# Minibinder design against a Streptomyces GIY-YIG nuclease family protein

Target sequence: MFYSVQTAQLRKSAEYLGTETFPGYCYVVLLPDETVKIGYSNTSETLQQRMKRLKRESEKDHGPGFEVLAVLPGGCAMEAVLHHRFYKSRIMGRGERFEFSDEIQDFLAAAPRLSLDLS

Starting minibinder: SISFAEMSPAGWSAWIIEALIKLEAKGRARKSGDPEAIKKYRRELLEEAIKKVKNEEVREMLKEALKKVQ

All structures and binding effects described here are computed predictions, and none has been measured in a laboratory.

## Helix 2 and the middle of helix 1

L45A, in helix 2 of the binder, is predicted to be deleterious. L45 has no consistent target contact, and A45 only grazes target R11. The binder also shifts, so that its L20 gains target L10 while its A5 loses target P112. The leucine may support the binder's own fold, which would let it affect the interface indirectly. The starting design remains the current lead.

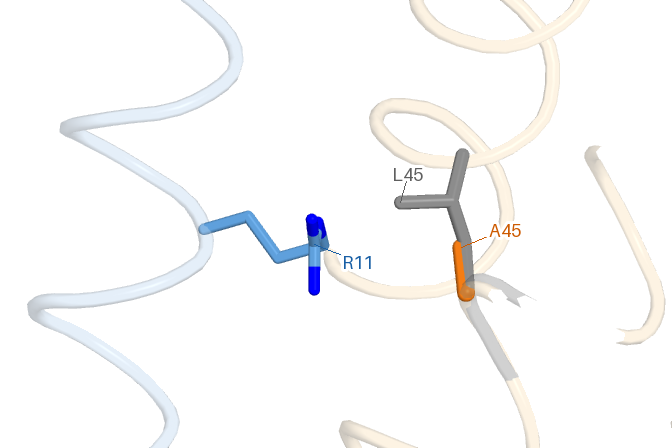
L45A near target R11, with the old binder laid onto the new pose, the old side chain in gray, the new one in orange and target residues in blue. Each close-up shows one of several predicted models, with close polar atoms joined by dashes; the discussion ignores those that don't recur across predictions.

With I17D, in binder helix 1, the modelled interaction gets much weaker. I17 lies against target E20 and F22, whereas the aspartate variant cannot be placed on the target with confidence. A likely reason is that a carboxylate is a poor partner for the aromatic ring and is repelled by the glutamate. I17 stays.

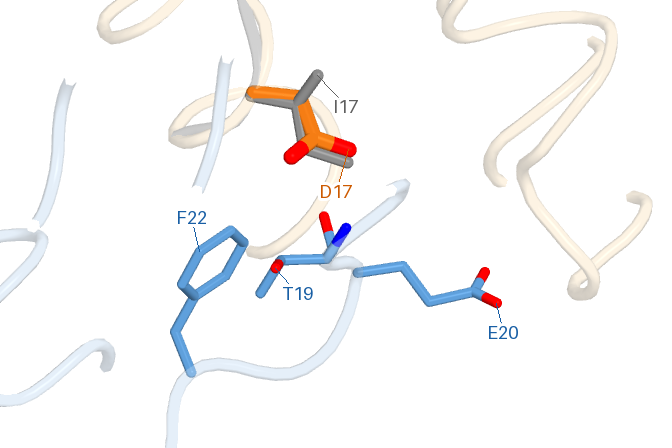
I17D with target T19, E20 and F22, the variant laid onto the earlier design's pose.

A19G, in the same helix, is predicted to be beneficial. The alanine methyl rests on target V81, which glycine hardly reaches. New contacts appear near the binder's N-terminus, where I2 and F4 meet target Y25 and F4 also meets target P73. Glycine usually costs helix stability, but removing the methyl may let the binder settle more favorably here. This variant becomes the current lead.

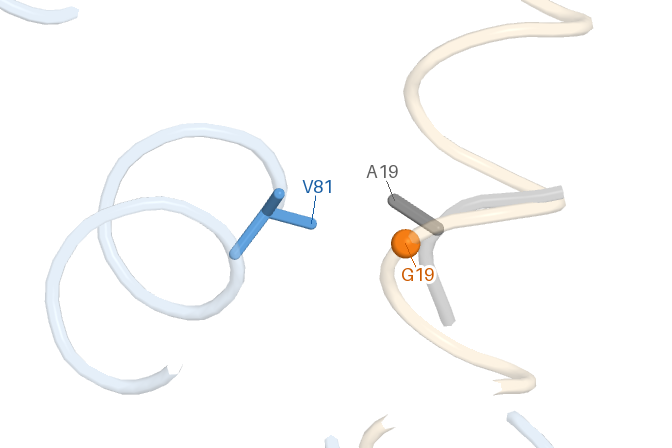
A19G beside target V81.

I16L makes the modelled interaction much weaker. Binder I16 sits against target F22, A77 and M78. Leucine keeps F22 and M78 but trades A77 for V81, and the pose moves, separating binder I2 from target L116 and binder F4 from target Y25. The two side chains are equal in size and similarly hydrophobic, so their shape probably matters. The edit is dropped.

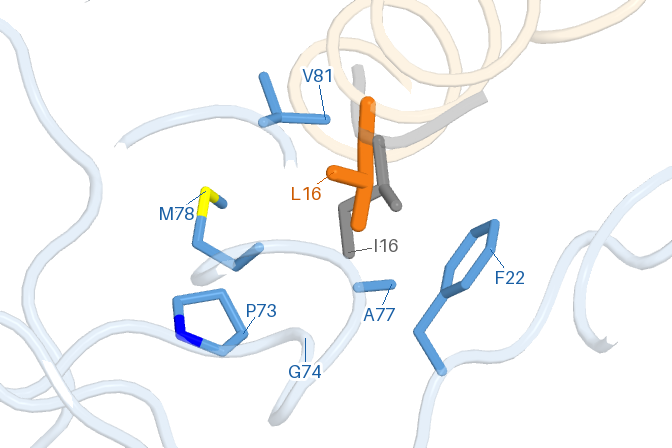
I16L among target F22, P73, G74, A77, M78 and V81.

## Helix 1 opposite target V81 and H84

L23M is predicted to be neutral. Binder L23 contacts target H84, and the longer methionine reaches A80 and V81 as well. As the pose shifts, binder F4 gains target F107 and A111 but loses Y25, and binder I2 loses target Y25 and L116. These gains and losses may cancel, and the current lead keeps L23.

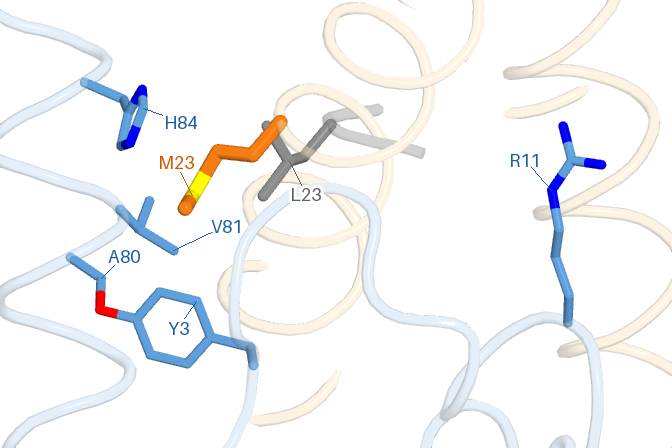
L23M with target Y3, R11, A80, V81 and H84.

The prediction for L20S is that it is very harmful. Binder L20 nestles against target F22 and V81, and with serine no reliable binding pose emerges. A short polar side chain presumably cannot cover these hydrophobic residues, which suggests that the leucine is one of the anchors of the interface. L20 is retained.

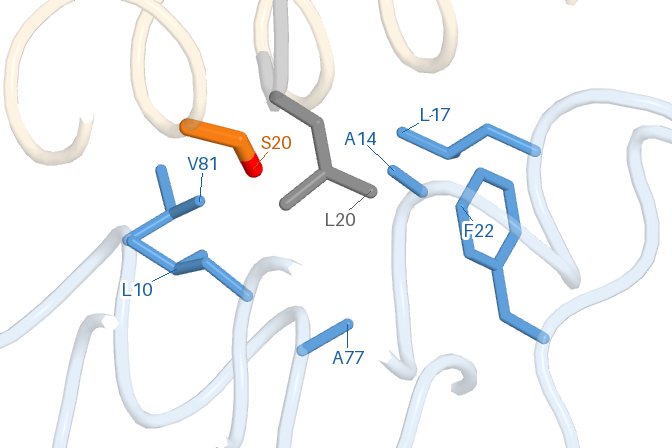
L20S with target L10, A14, L17, F22, A77 and V81.

K26E reverses a charge farther along binder helix 1, and the modelled interaction gets stronger. The lysine lies against target H84, and the glutamate keeps that contact while adding a hydrogen bond to it. A carboxylate is a good acceptor for a histidine NH, which plausibly accounts for the gain. The current lead now carries A19G and K26E.

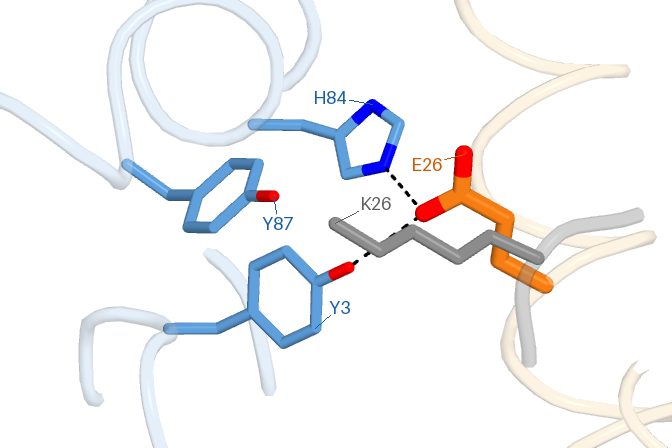
K26E with target Y3, H84 and Y87.

Made again with E26 in place, L23M is predicted to be harmless but brings no gain. Binder L23 now touches target T7 and H84. Methionine keeps both and adds A80 and V81, but binder E26 loses its packing against target H84. The extra reach again seems to be offset elsewhere, and the edit is not carried forward.

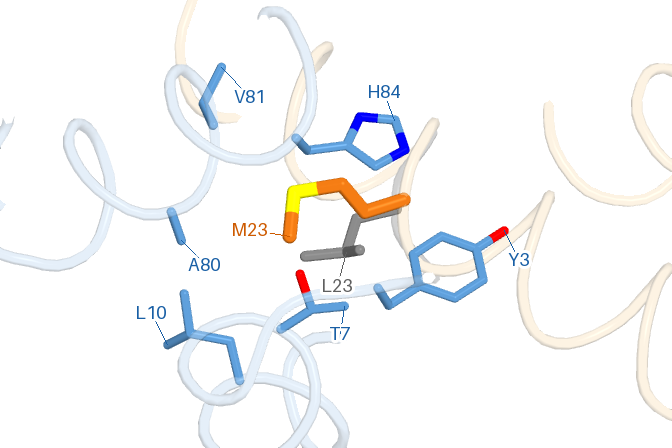
L23M with target Y3, T7, L10, A80, V81 and H84.

## The interface rim and helix 3

G27A, in binder helix 1, leaves the modelled interaction about the same. G27 brushes target R11, and A27 has no consistent partner, although binder L23 picks up target L10. Alanine generally suits a helix better than glycine, but that brings no evident advantage at this peripheral site. G27 stays.

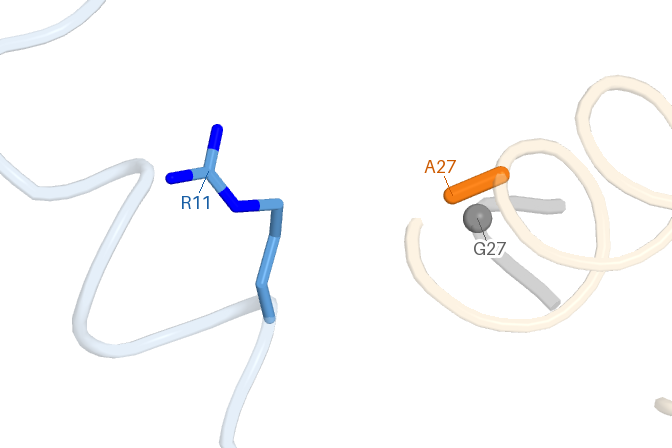
G27A near target R11.

In binder helix 3, K63R is predicted to be neutral. Neither side chain makes a lasting contact with the target, and the positive charge is preserved, so the target probably sees much the same surface. The current lead is unchanged.

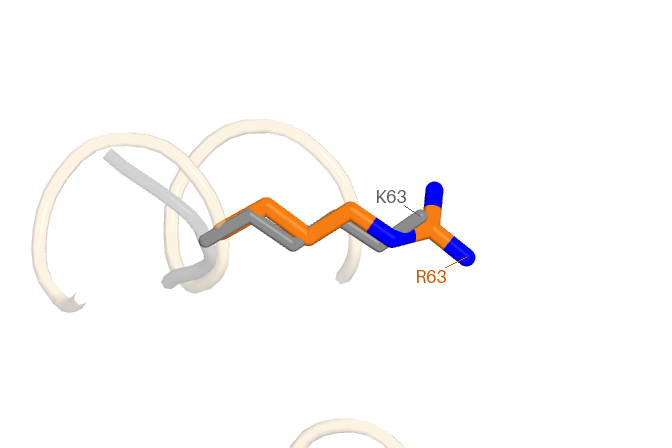
K63R, with no target residue close enough to be drawn.

## The target-facing side of helix 1

W15F is predicted to be helpful. Binder W15 lies on a hydrophobic patch formed by target M78, V81, L82 and F107, and phenylalanine keeps all of these except V81. Farther along the helix, binder L23 gains target Q9, L10 and S13, while elsewhere binder K52 loses target G18. The smaller ring may fill the patch adequately while letting the helix seat better along its length. W15F joins A19G and K26E in the current lead.

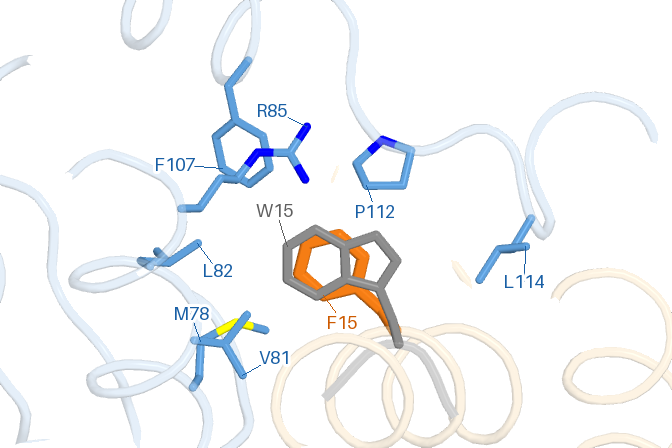
W15F among target M78, V81, L82, R85, F107, P112 and L114.

The binder edit S13T has little effect on the modelled interaction. Serine forms a hydrogen bond to the backbone of target E20, whereas threonine rests against that residue instead. Binder K22 also comes close to target R85, which has the same charge. The new packing may make up for these costs, but with no net gain the current lead keeps serine.

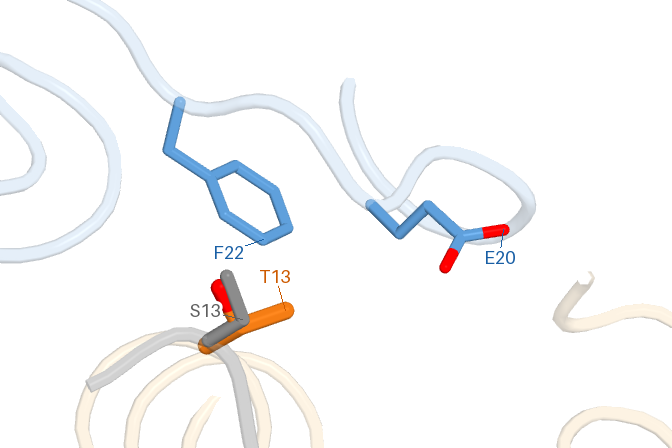
S13T beside target E20 and F22.

I16M is predicted to be deleterious. Like binder I16, methionine touches target F22 and M78, but it reaches G74 in place of A77. Binder F15 gains target V81, which evidently does not compensate. Both leucine and methionine give up the A77 contact, suggesting that the β-branched isoleucine fits this spot particularly well. I16 stays.

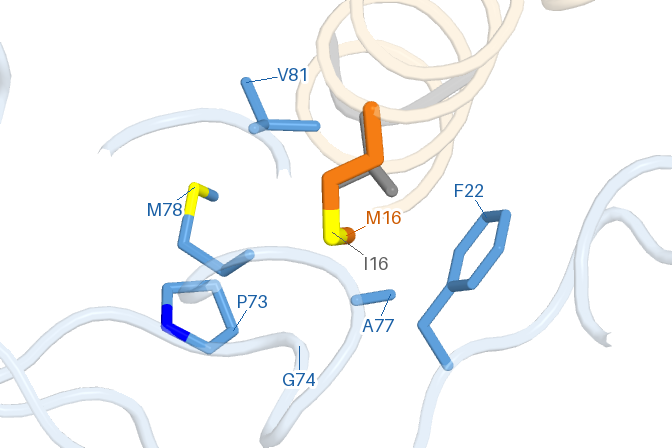
I16M among target F22, P73, G74, A77, M78 and V81.

With L23F, the modelled interaction gets weaker. In the current lead, binder L23 contacts target Q9, L10, S13 and H84. Phenylalanine keeps only H84 and adds Q6, and binder E26 loses its packing against target H84. Since flexible methionine is tolerated in earlier leads, the rigid, bulky ring is the likely problem. The edit is discarded.

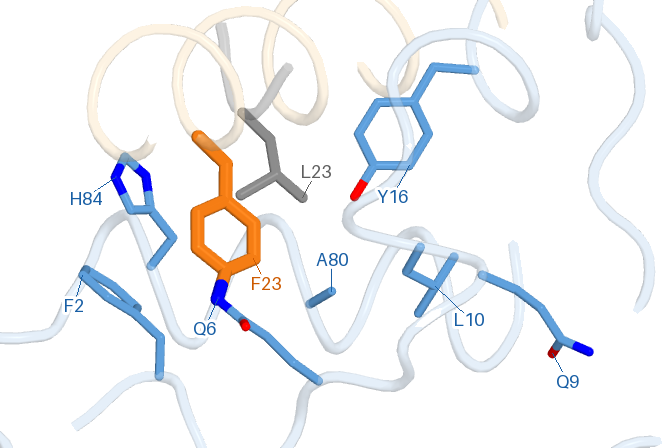
L23F with target F2, Q6, Q9, L10, Y16, A80 and H84.

## Beyond the interface rim

S32E, at the C-terminal end of binder helix 1, is predicted to be neutral. Neither serine nor glutamate engages the target consistently, so the added charge appears to have no partner across the interface. S32 is kept.

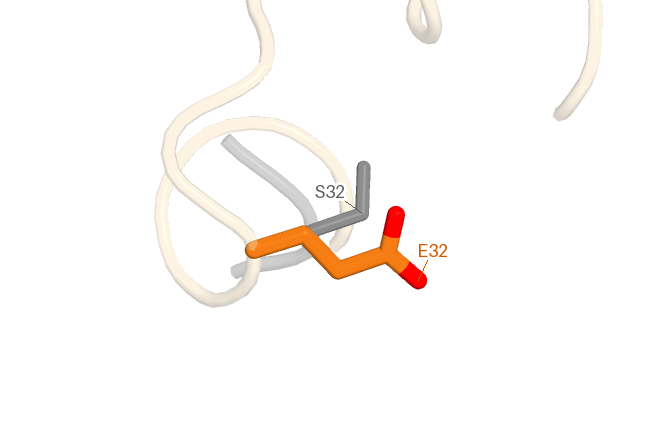
S32E, with no target residue near enough to be shown.

After E57R, a charge reversal in binder helix 3, the modelled interaction is essentially unchanged. The position has no stable target contact with either side chain, which probably explains why its charge matters little. The current lead keeps E57.

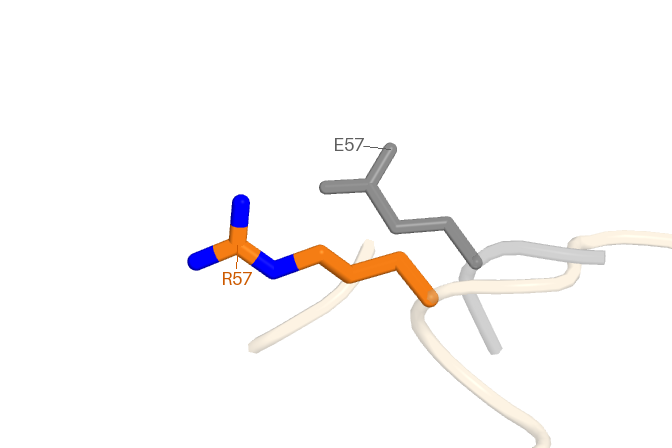
E57R, with no target residue within drawing range.

## The whole interface

The best design overall carries A19G, K26E and W15F. Its modelled interaction is much stronger than that of the starting design, and its interface is predicted with confidence.

Final sequence: SISFAEMSPAGWSAFIIEGLIKLEAEGRARKSGDPEAIKKYRRELLEEAIKKVKNEEVREMLKEALKKVQ

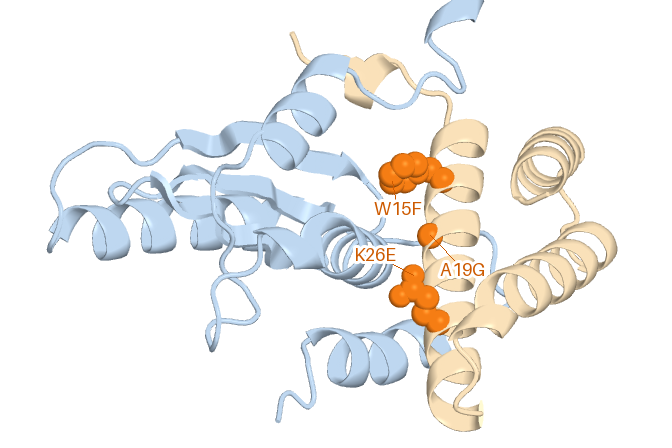
The whole final complex, with the target in pale blue, the binder in pale orange and the edited positions W15F, A19G and K26E as orange spheres.

The predictions favor a helix that lays a well-fitted hydrophobic face across target F22, M78 and V81. Binder I16 meets target F22, A77 and M78, binder I17 meets target E20 and F22, and binder L20 meets target S13, Y16, F22 and V81. Beside this core, binder F15 covers target M78, L82 and F107, and binder L23 spans from target Q9, L10 and S13 to H84. Smaller can be better on this face, where phenylalanine is preferred to tryptophan at position 15 and glycine to alanine at 19. Binder W12, against target L72, P73 and M78, and binder M7, against target P112 and L114, extend the hydrophobic surface, though no variant tests them.

Hydrogen bonds border the core. The predictions favor glutamate over lysine at binder position 26, where it bonds to target H84. Binder S13 bonds to the backbone of target E20, although threonine is tolerated in its place. The backbone bonds from binder K54 and N55 to target E20, and the bond from binder R30 to target T7, are present in the model but untested.

The predictions argue most strongly against aspartate at binder position 17, serine at 20 and leucine at 16, so this core appears to need both hydrophobic character and a matching shape. They also disfavor methionine at 16, phenylalanine at 23 and trimming L45 to alanine, even though L45 has no consistent target contact. The edits tried at binder positions 27, 32, 57 and 63 make little predicted difference.